# Mutating a minibinder against a chorismate mutase domain-containing protein

Target, a chorismate mutase domain-containing protein: METPKLNALRDQINDIDEKMLQLLEQRFAIVKEVGMVKQAANLPVKDEAREQAVLTRLRGQVTDPSLKPAIQAIFQTIMDEAKKLE

Starting binder: SFLEELKGDGENPSMARQVSVEALEEYEIDPDALSEEDRRAVRRHYREIEEEFGPSYSSLSPAQKQRFLDRMEEFFDKLKAANQ

Here is the predicted structure of the unmutated complex.
């Protein structure tokens, strides 16, 4: 039997997961539009340098330094999947 | 202009120079508004990055990738603070 405190914490995590899903879908929709704009303007795809610059800035905004490796890995994966949609 | 220099006017810029151009944009730092001292710091920075990490980010080990991002973060955080 799970404790009431554990169940409450899991409910809070579930609520956060729903918000993260909504934000990820919004981000992917914008990336699709970026791809269309680049194609229409004949702009080259500049992926690696921009990705590293973005990771640099976002890592600098992490308040708990012990989370930086996890945040880096998560955002790298998000950017890798988004690139497939451009 | 300094921006044109960073982009490697007429040549292929190294990965470190390309990342520097993108990082200036991400940090909202106008390269042409930088002082001569800060321009020298940017040049020294990307040359040090080239020397330590080589020409390709994709060939770096996981530990080298983390160190690369640490070096970039440290430099551009300081540069932004000096140019607010």
């Amino acid at each position: 039997m799970e404790t009431p405190k554990l169940n409450a914490l899991r409910d809070q995590i579930n609520d956060i997961d729903e918000k993260m899903l909504q934000l990820l879908e919004q981000r992917f929709a914008i990336v699709k539009e970026v791809g269309m704009v680049k194609q229409a303007a004949n702009l080259p795809v500049k992926d690696e340098a921009r990705e590293q610059a973005v990771l640099t800035r976002l890592r600098g905004q992490v308040t708990d330094p012990s989370l930086k490796p996890a945040i880096q890995a998560i955002f790298q994966t998000i950017m890798d999947e988004a690139k497939k949609l451009e | 202009s300094f921006l044109e220099e960073l982009k490697g006017d007429g040549e292929n810029p190294s990965m470190a120079r390309q990342v520097s151009v993108e990082a200036l944009e991400e940090y909202e730092i106008d390269p042409d508004a930088l002082s001569e001292e800060d321009r020298r710091a940017v040049r020294r920075h990307y040359r040090e990055i080239e020397e330590e990490f080589g020409p390709s980010y994709s060939s770096l080990s996981p530990a080298q990738k983390q160190r690369f991002l640490d070096r970039m973060e440290e430099f551009f955080d300081k540069l932004k603070a000096a140019n607010q």

All structures and binding effects described here were predicted by computer, and none was measured.

## The binder's second and fourth helices

Round 1 combined E22V, E25R and L69V, and computed binding went down sharply. In the starting binder, Glu22 formed salt bridges with target Lys46 and Arg50, Glu25 only grazed Arg50, and Leu69 rested against target Leu55, Arg59 and Gln72. The variant could not be placed reliably on the target. Removing acids and adding a base near Arg50 may have hurt, as may shortening Leu69, but the effects could not be separated.

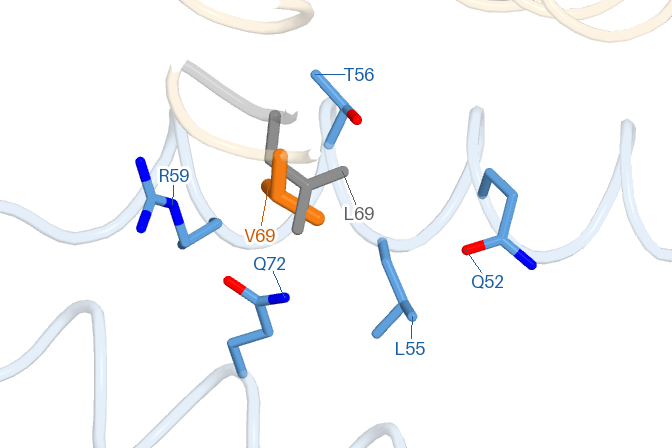
L69V near target Leu55, Arg59 and Gln72, with the old side chain in gray, the new one in orange and target residues in blue. Throughout, dashed lines are the polar contacts of just the one model drawn; the text goes by what most predictions agree on, which may be fewer bonds.

Round 2 tried E22A alone, and predicted affinity was essentially unchanged. Alanine gave up the salt bridges but still touched target Arg50, which now paired with binder Glu25. That neighboring acid probably compensated. The starting sequence remained the working design.

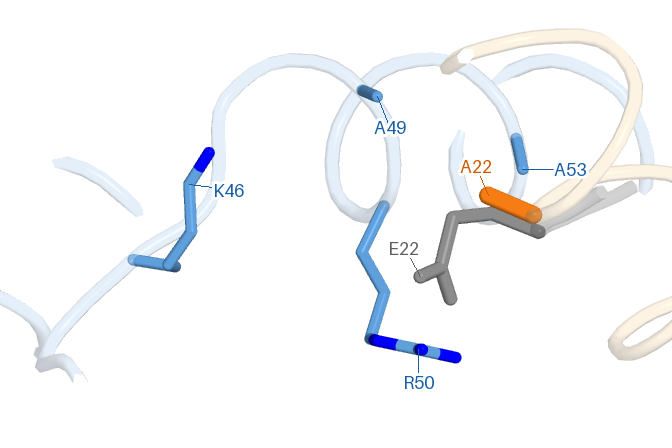
E22A beside target Lys46, Ala49, Arg50 and Ala53.

In round 3, E73D produced a large predicted loss. Binder Glu73, on the fourth helix, had lain against target Arg59 and Gly60 and formed salt bridges with Arg59 and Lys68. No dependable pose emerged with aspartate. It has the same charge but is one methylene shorter, which suggests that reach mattered here.

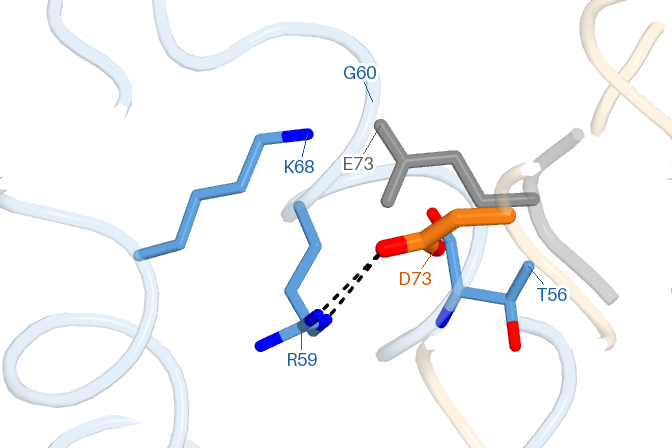
E73D with target Thr56, Arg59, Gly60 and Lys68.

Round 4 introduced Q66E, which came out ahead in the prediction and became the working design. Both the old and the new side chain, on the fourth helix, only brushed target Arg59, Pro69 and Gln72. Elsewhere, binder Glu26 gained packing against target Arg57, and binder Glu73 against target Thr56. The contacts at position 66 itself did not explain the gain.

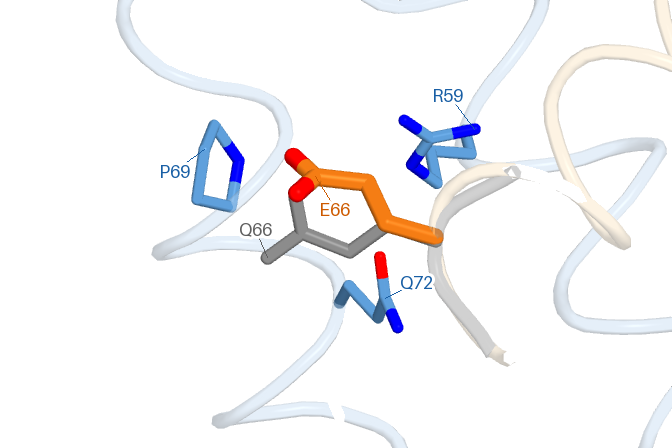
Q66E near target Arg59, Pro69 and Gln72.

With K7L, M15F and E22A in round 5, predicted affinity increased greatly, and all three joined the working design. On the first helix, Leu7 reached target Pro44, where lysine had made no lasting contact. On the second, Phe15 kept methionine's contacts with target Glu48 and Ala49 and added Gln52. Ala22 gave up a salt bridge to target Arg50 but also removed a negative charge that had been sitting close to target Asp47.

Binder Gln18 also settled against target Val45 and hydrogen bonded to the Lys46 backbone, and binder Val19 reached target Ala53, although binder Glu26 lost its bridge to Arg50. Broader packing along this edge plausibly helped. E22A had been neutral in the earlier background, but no single mutation could be credited.

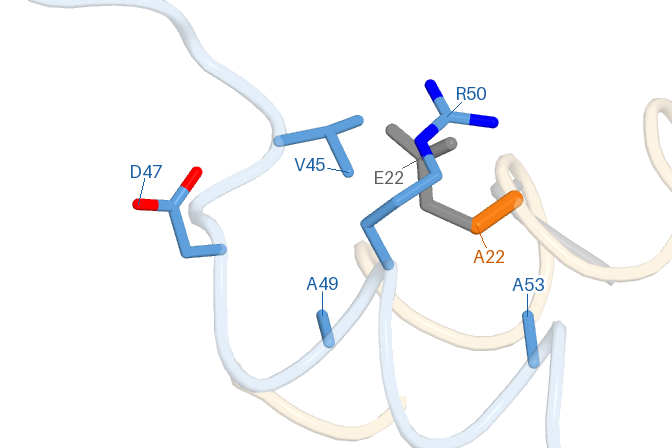
E22A among target Val45, Asp47, Ala49, Arg50 and Ala53.

Round 6 brought E25G, S58Q and L69P, and the variant fell far behind in the prediction. Binder Glu25 had been bridging to target Arg50, loop residue Ser58 had been skimming target Glu48, and Leu69 had been lying against target Leu55, Arg59 and Gln72. No reliable complex was modelled. Glycine and proline both tend to destabilize helices, so the binder's shape may have suffered along with its contacts.

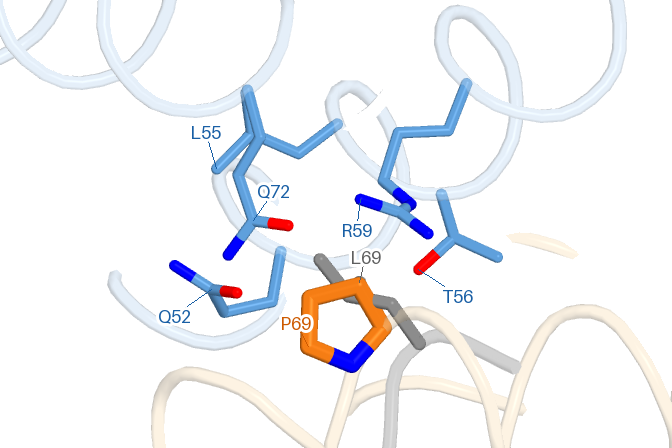
L69P facing target Leu55, Arg59 and Gln72.

Q64E, in round 7, left computed binding about where it was. Neither glutamine nor glutamate at this fourth-helix position held a contact with the target, so the added charge apparently had little to act on. It was not kept.

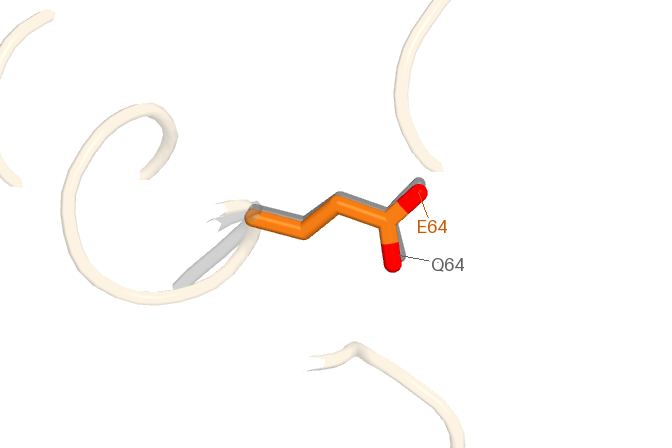
Q64E, with no target residue close enough to be drawn.

Round 8 made L7P, F68E and L69F, for a large predicted loss. Binder Leu7 had touched target Pro44, Phe68 had leaned on target Gln52, and Leu69 had occupied its usual patch by target Leu55. The variant's pose was too uncertain to read. A proline in a helix, a charge replacing an aromatic ring and extra bulk at 69 were all plausible causes.

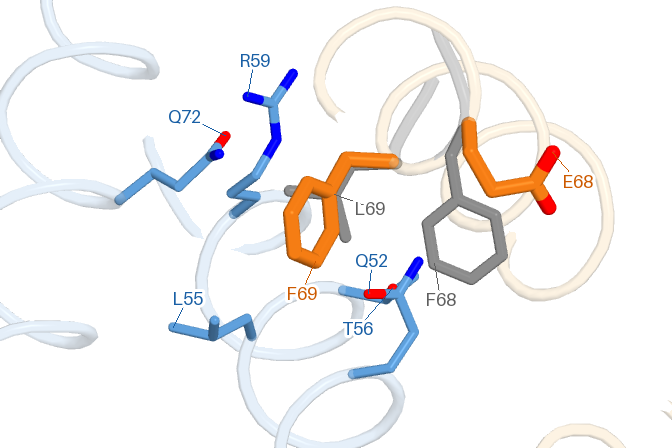
L69F and F68E with target Gln52, Leu55, Thr56, Arg59 and Gln72.

## The second helix along target Val45 to Arg57

Round 9 tested E26R, and predicted affinity decreased steeply. Binder Glu26 had lain over target Ala53 and Val54 and formed a salt bridge with Arg57. The arginine variant had no trustworthy pose. With target Arg50 also nearby, the reversal probably turned attraction into repulsion.

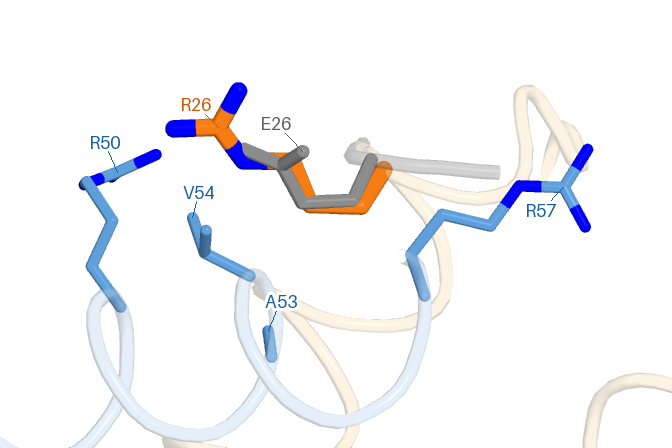
E26R with target Arg50, Ala53, Val54 and Arg57.

After A22M in round 10, computed binding went down. Methionine kept alanine's contact with target Arg50 and reached target Val45, while binder Leu69 picked up target Gln52. However, binder Val21 lost Val45, and binder Glu73 lost target Thr56. The longer side chain seemed to displace existing packing as it added its own.

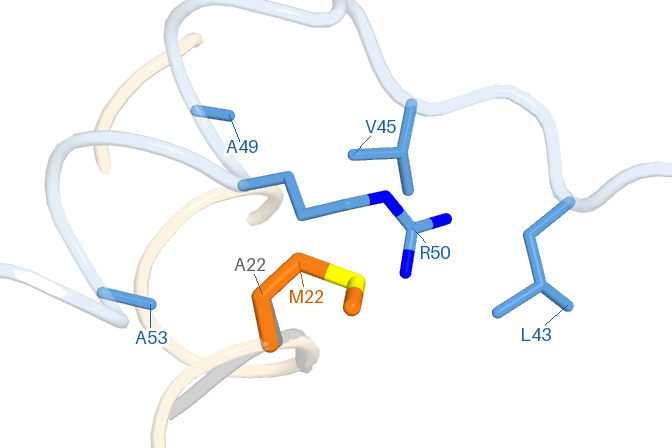
A22M beside target Leu43, Val45, Ala49, Arg50 and Ala53.

Round 11 combined A22V, E25Q and E66M and came out behind in the prediction. Val22 added target Val45 and Ala53 to its Arg50 contact, while binder Val21 shifted from Val45 to target Leu43. Gln25 reduced the salt bridge with Arg50 to a hydrogen bond, and Met66 packed against target Pro69, which glutamate had only grazed. The extra nonpolar contact may not have repaid the loss of acids near target arginines.

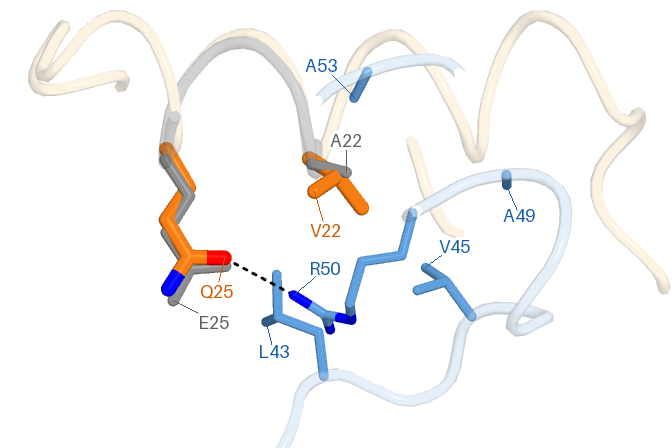
A22V and E25Q near target Val45, Arg50 and Ala53.

In round 12, Q18M gave a predicted loss. Binder Gln18 had packed against target Val45 and Lys46 and hydrogen bonded to the Lys46 backbone, whereas methionine merely brushed target Ala49. Binder Leu7 and Val21 also lost target Pro44 and Val45, respectively, though binder Glu26 regained its bridge to target Arg50. Position 18 appeared to help hold this edge together.

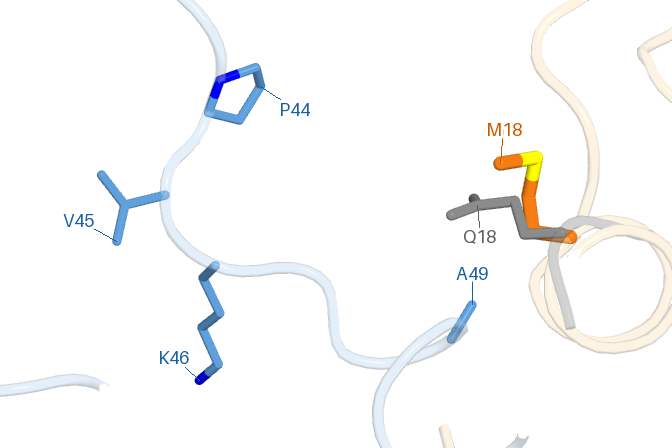
Q18M with target Pro44, Val45, Lys46 and Ala49.

## The loop at target Glu48 and Gln52, and its neighbors

Round 13 made Q18W, Y57H and E66T. Predicted affinity increased, and all three were carried into the working design. Trp18 lacked glutamine's backbone hydrogen bond but stayed against target Val45 and Lys46. In the loop, His57 kept tyrosine's packing on target Glu48 and Gln52 and its hydrogen bond to Gln52, and added one to Glu48. Thr66 hydrogen bonded to target Gln72, which glutamate had barely reached.

Binder Phe15 gained target Val45, while binder Leu7, Val19 and Val21 lost target Pro44, Gln52 and Val45, respectively. The new hydrogen bonds and aromatic packing may have outweighed those losses, but their individual shares were unknown.

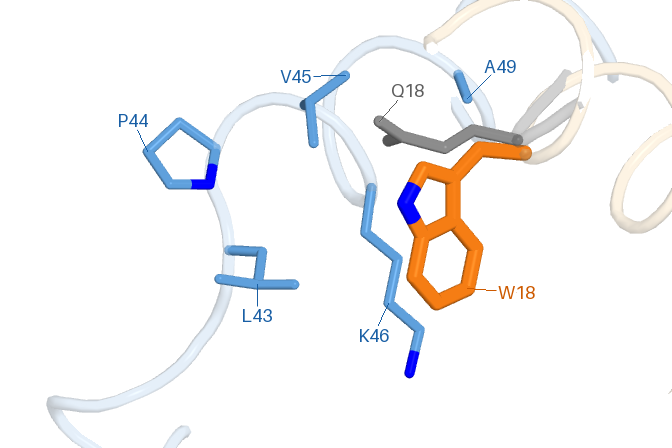
Q18W beside target Leu43, Pro44, Val45, Lys46 and Ala49.

With T66S, F68L and M72L in round 14, computed binding went down. Ser66 lost the hydrogen bond to target Gln72, Leu68 scarcely reached target Gln52 where phenylalanine had packed, and Leu72 kept methionine's contact with target Thr56. Binder His57 shifted toward target Val45 and lost its hydrogen bonds to Glu48 and Gln52. New contacts from binder Leu69 to target Gln52 and Arg59 apparently did not compensate.

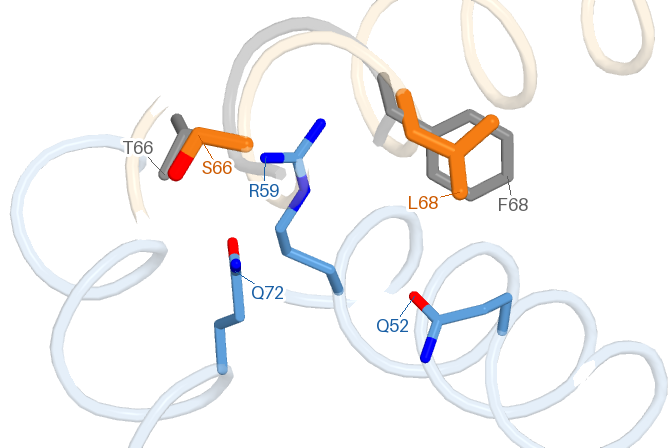
T66S and F68L with target Gln52, Arg59 and Gln72.

Round 15 tried W18E, A22S and H57F, which finished far behind in the prediction. Glu18 lost tryptophan's packing on target Val45 and Lys46, and Ser22 touched the target as lightly as alanine had. Phe57 still met target Gln52, but its ring could not make histidine's hydrogen bonds. Binder Ser58 also lost its backbone hydrogen bond to target Glu48, and binder Phe15 lost Val45. The contacts pointed more to positions 18 and 57 than to 22, without isolating either.

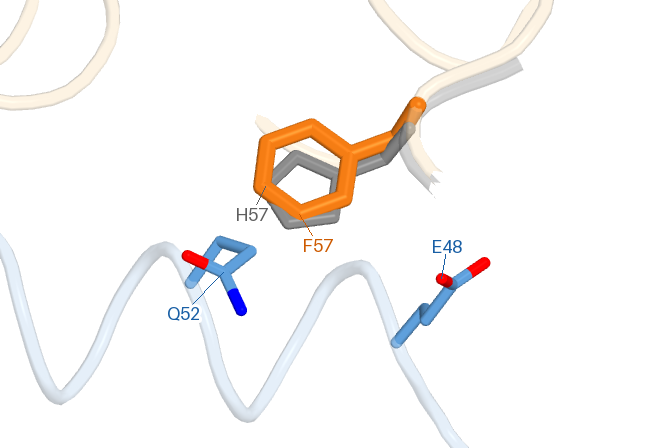
H57F facing target Glu48 and Gln52.

## The target's Arg50, Arg57, Arg59 and Lys68

For round 16 the mutations were A22T, L69K and D70L, and predicted affinity dropped heavily. Binder Ala22 had made only glancing contacts, but Leu69 had packed against target Leu55, Thr56, Arg59 and Gln72, and Asp70 had formed a salt bridge with Arg59. The variant had no credible pose. Placing a positive charge beside Arg59 while removing one of its acidic partners was a likely cause.

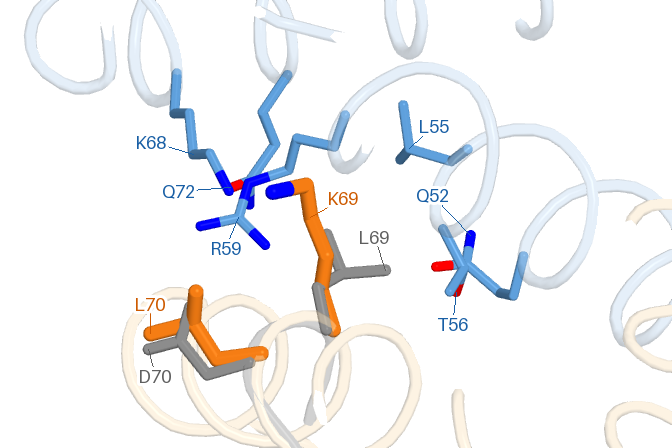
L69K and D70L, laid onto the earlier design's pose, near target Leu55, Arg59 and Gln72.

Round 17 tested E73K alone, and computed binding went down sharply. Binder Glu73 had packed along target Thr56, Arg59 and Gly60 while bridging to Arg59 and Lys68. Lysine, for which no reliable pose was found, would presumably be repelled by those basic residues. Taken with E73D, this suggested that the site needed both negative charge and length.

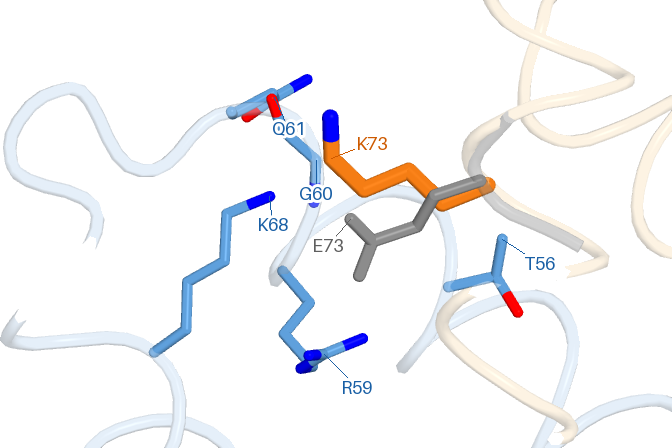
E73K, laid onto the earlier design's pose, near target Thr56, Arg59, Gly60 and Lys68.

A22I, E26D and E73V, in round 18, led to a large predicted loss. Ile22 packed more firmly than alanine against target Ala49, Arg50 and Ala53. The shorter Asp26 still bridged to target Arg57 but lost Arg50 and the packing on Ala53 and Val54. Val73 retained glutamate's packing without its salt bridges, and binder Tyr27 lost target Thr56. Packing seemed a poor substitute for the missing charge pairs.

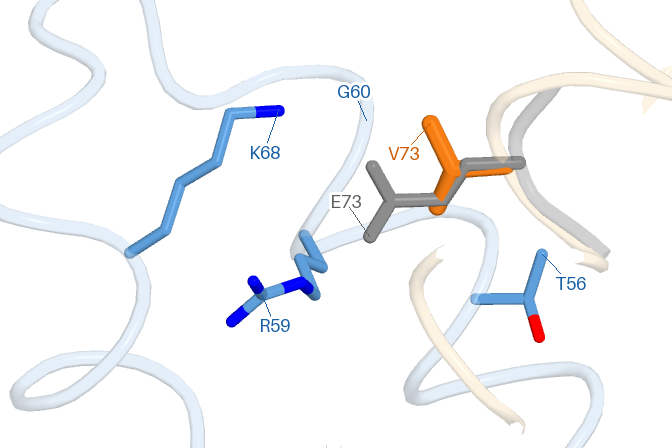
E73V with target Thr56, Arg59, Gly60 and Lys68.

Round 19 combined F15Y, E26Q and D70W, and predicted affinity decreased greatly. Tyr15 kept most of phenylalanine's packing but lost target Gln52. Gln26 stayed over target Ala53 and Val54, with a hydrogen bond to Arg57 replacing the salt bridges to Arg50 and Arg57. Trp70 hardly touched target Arg59, aspartate's former partner. Binder His57 and Ser58 also lost their hydrogen bonds to target Glu48. The removed acids probably contributed, though neither change was tested alone.

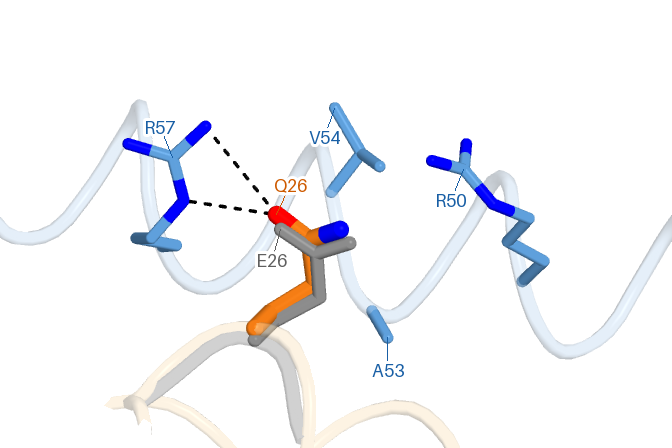
E26Q with target Arg50, Ala53, Val54 and Arg57.

## The whole interface

The best design was the one from round 13, which came out far ahead of the start in the prediction and had a confidently modelled interface. It carried K7L, M15F, Q18W, E22A, Y57H and Q66T.

Its sequence: SFLEELLGDGENPSFARWVSVAALEEYEIDPDALSEEDRRAVRRHYREIEEEFGPSHSSLSPAQKTRFLDRMEEFFDKLKAANQ

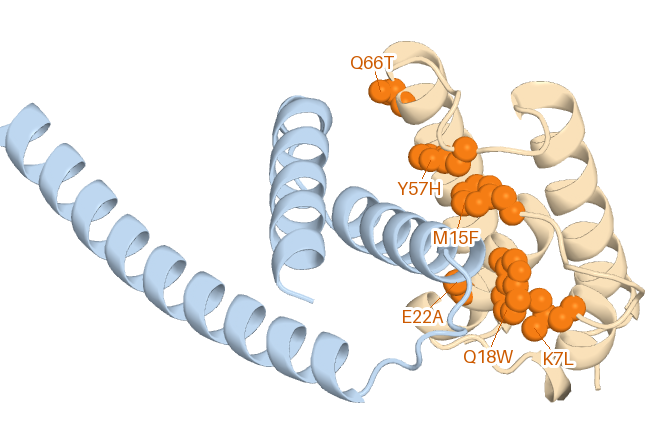
The final complex, with the target in pale blue, the binder in pale orange and side chains that differ from the start as orange spheres.

The predictions favor a binder that meets this target's basic residues with well-placed acids: Glu26 for target Arg50 and Arg57, Asp70 for target Arg59, and Glu73 for target Arg59 and Lys68. The evidence is clearest at binder positions 26 and 73, where charge reversal alone caused large predicted losses, as did shortening at 73.

Around those pairs, the predictions favor close packing: aromatic Phe15 and Trp18 along target Val45 to Gln52, Val19 on target Ala49, Phe68 on target Gln52, Tyr27 and Met72 on target Thr56, and Leu69 between target Leu55 and Gln72. They also favor hydrogen bonds from binder His57 to target Glu48 and Gln52, from the binder's Ser58 backbone to Glu48, and from binder Thr66 to target Gln72. These preferences rest on combined mutations or modelled contacts, so they are less certain. Alanine is enough at binder position 22.

The predictions argue against positive charges facing the target's arginines, methionine at binder position 18 or 22 and, more tentatively, proline or glycine in the binder's helices and trading the salt bridges at 26, 70 or 73 for nonpolar bulk.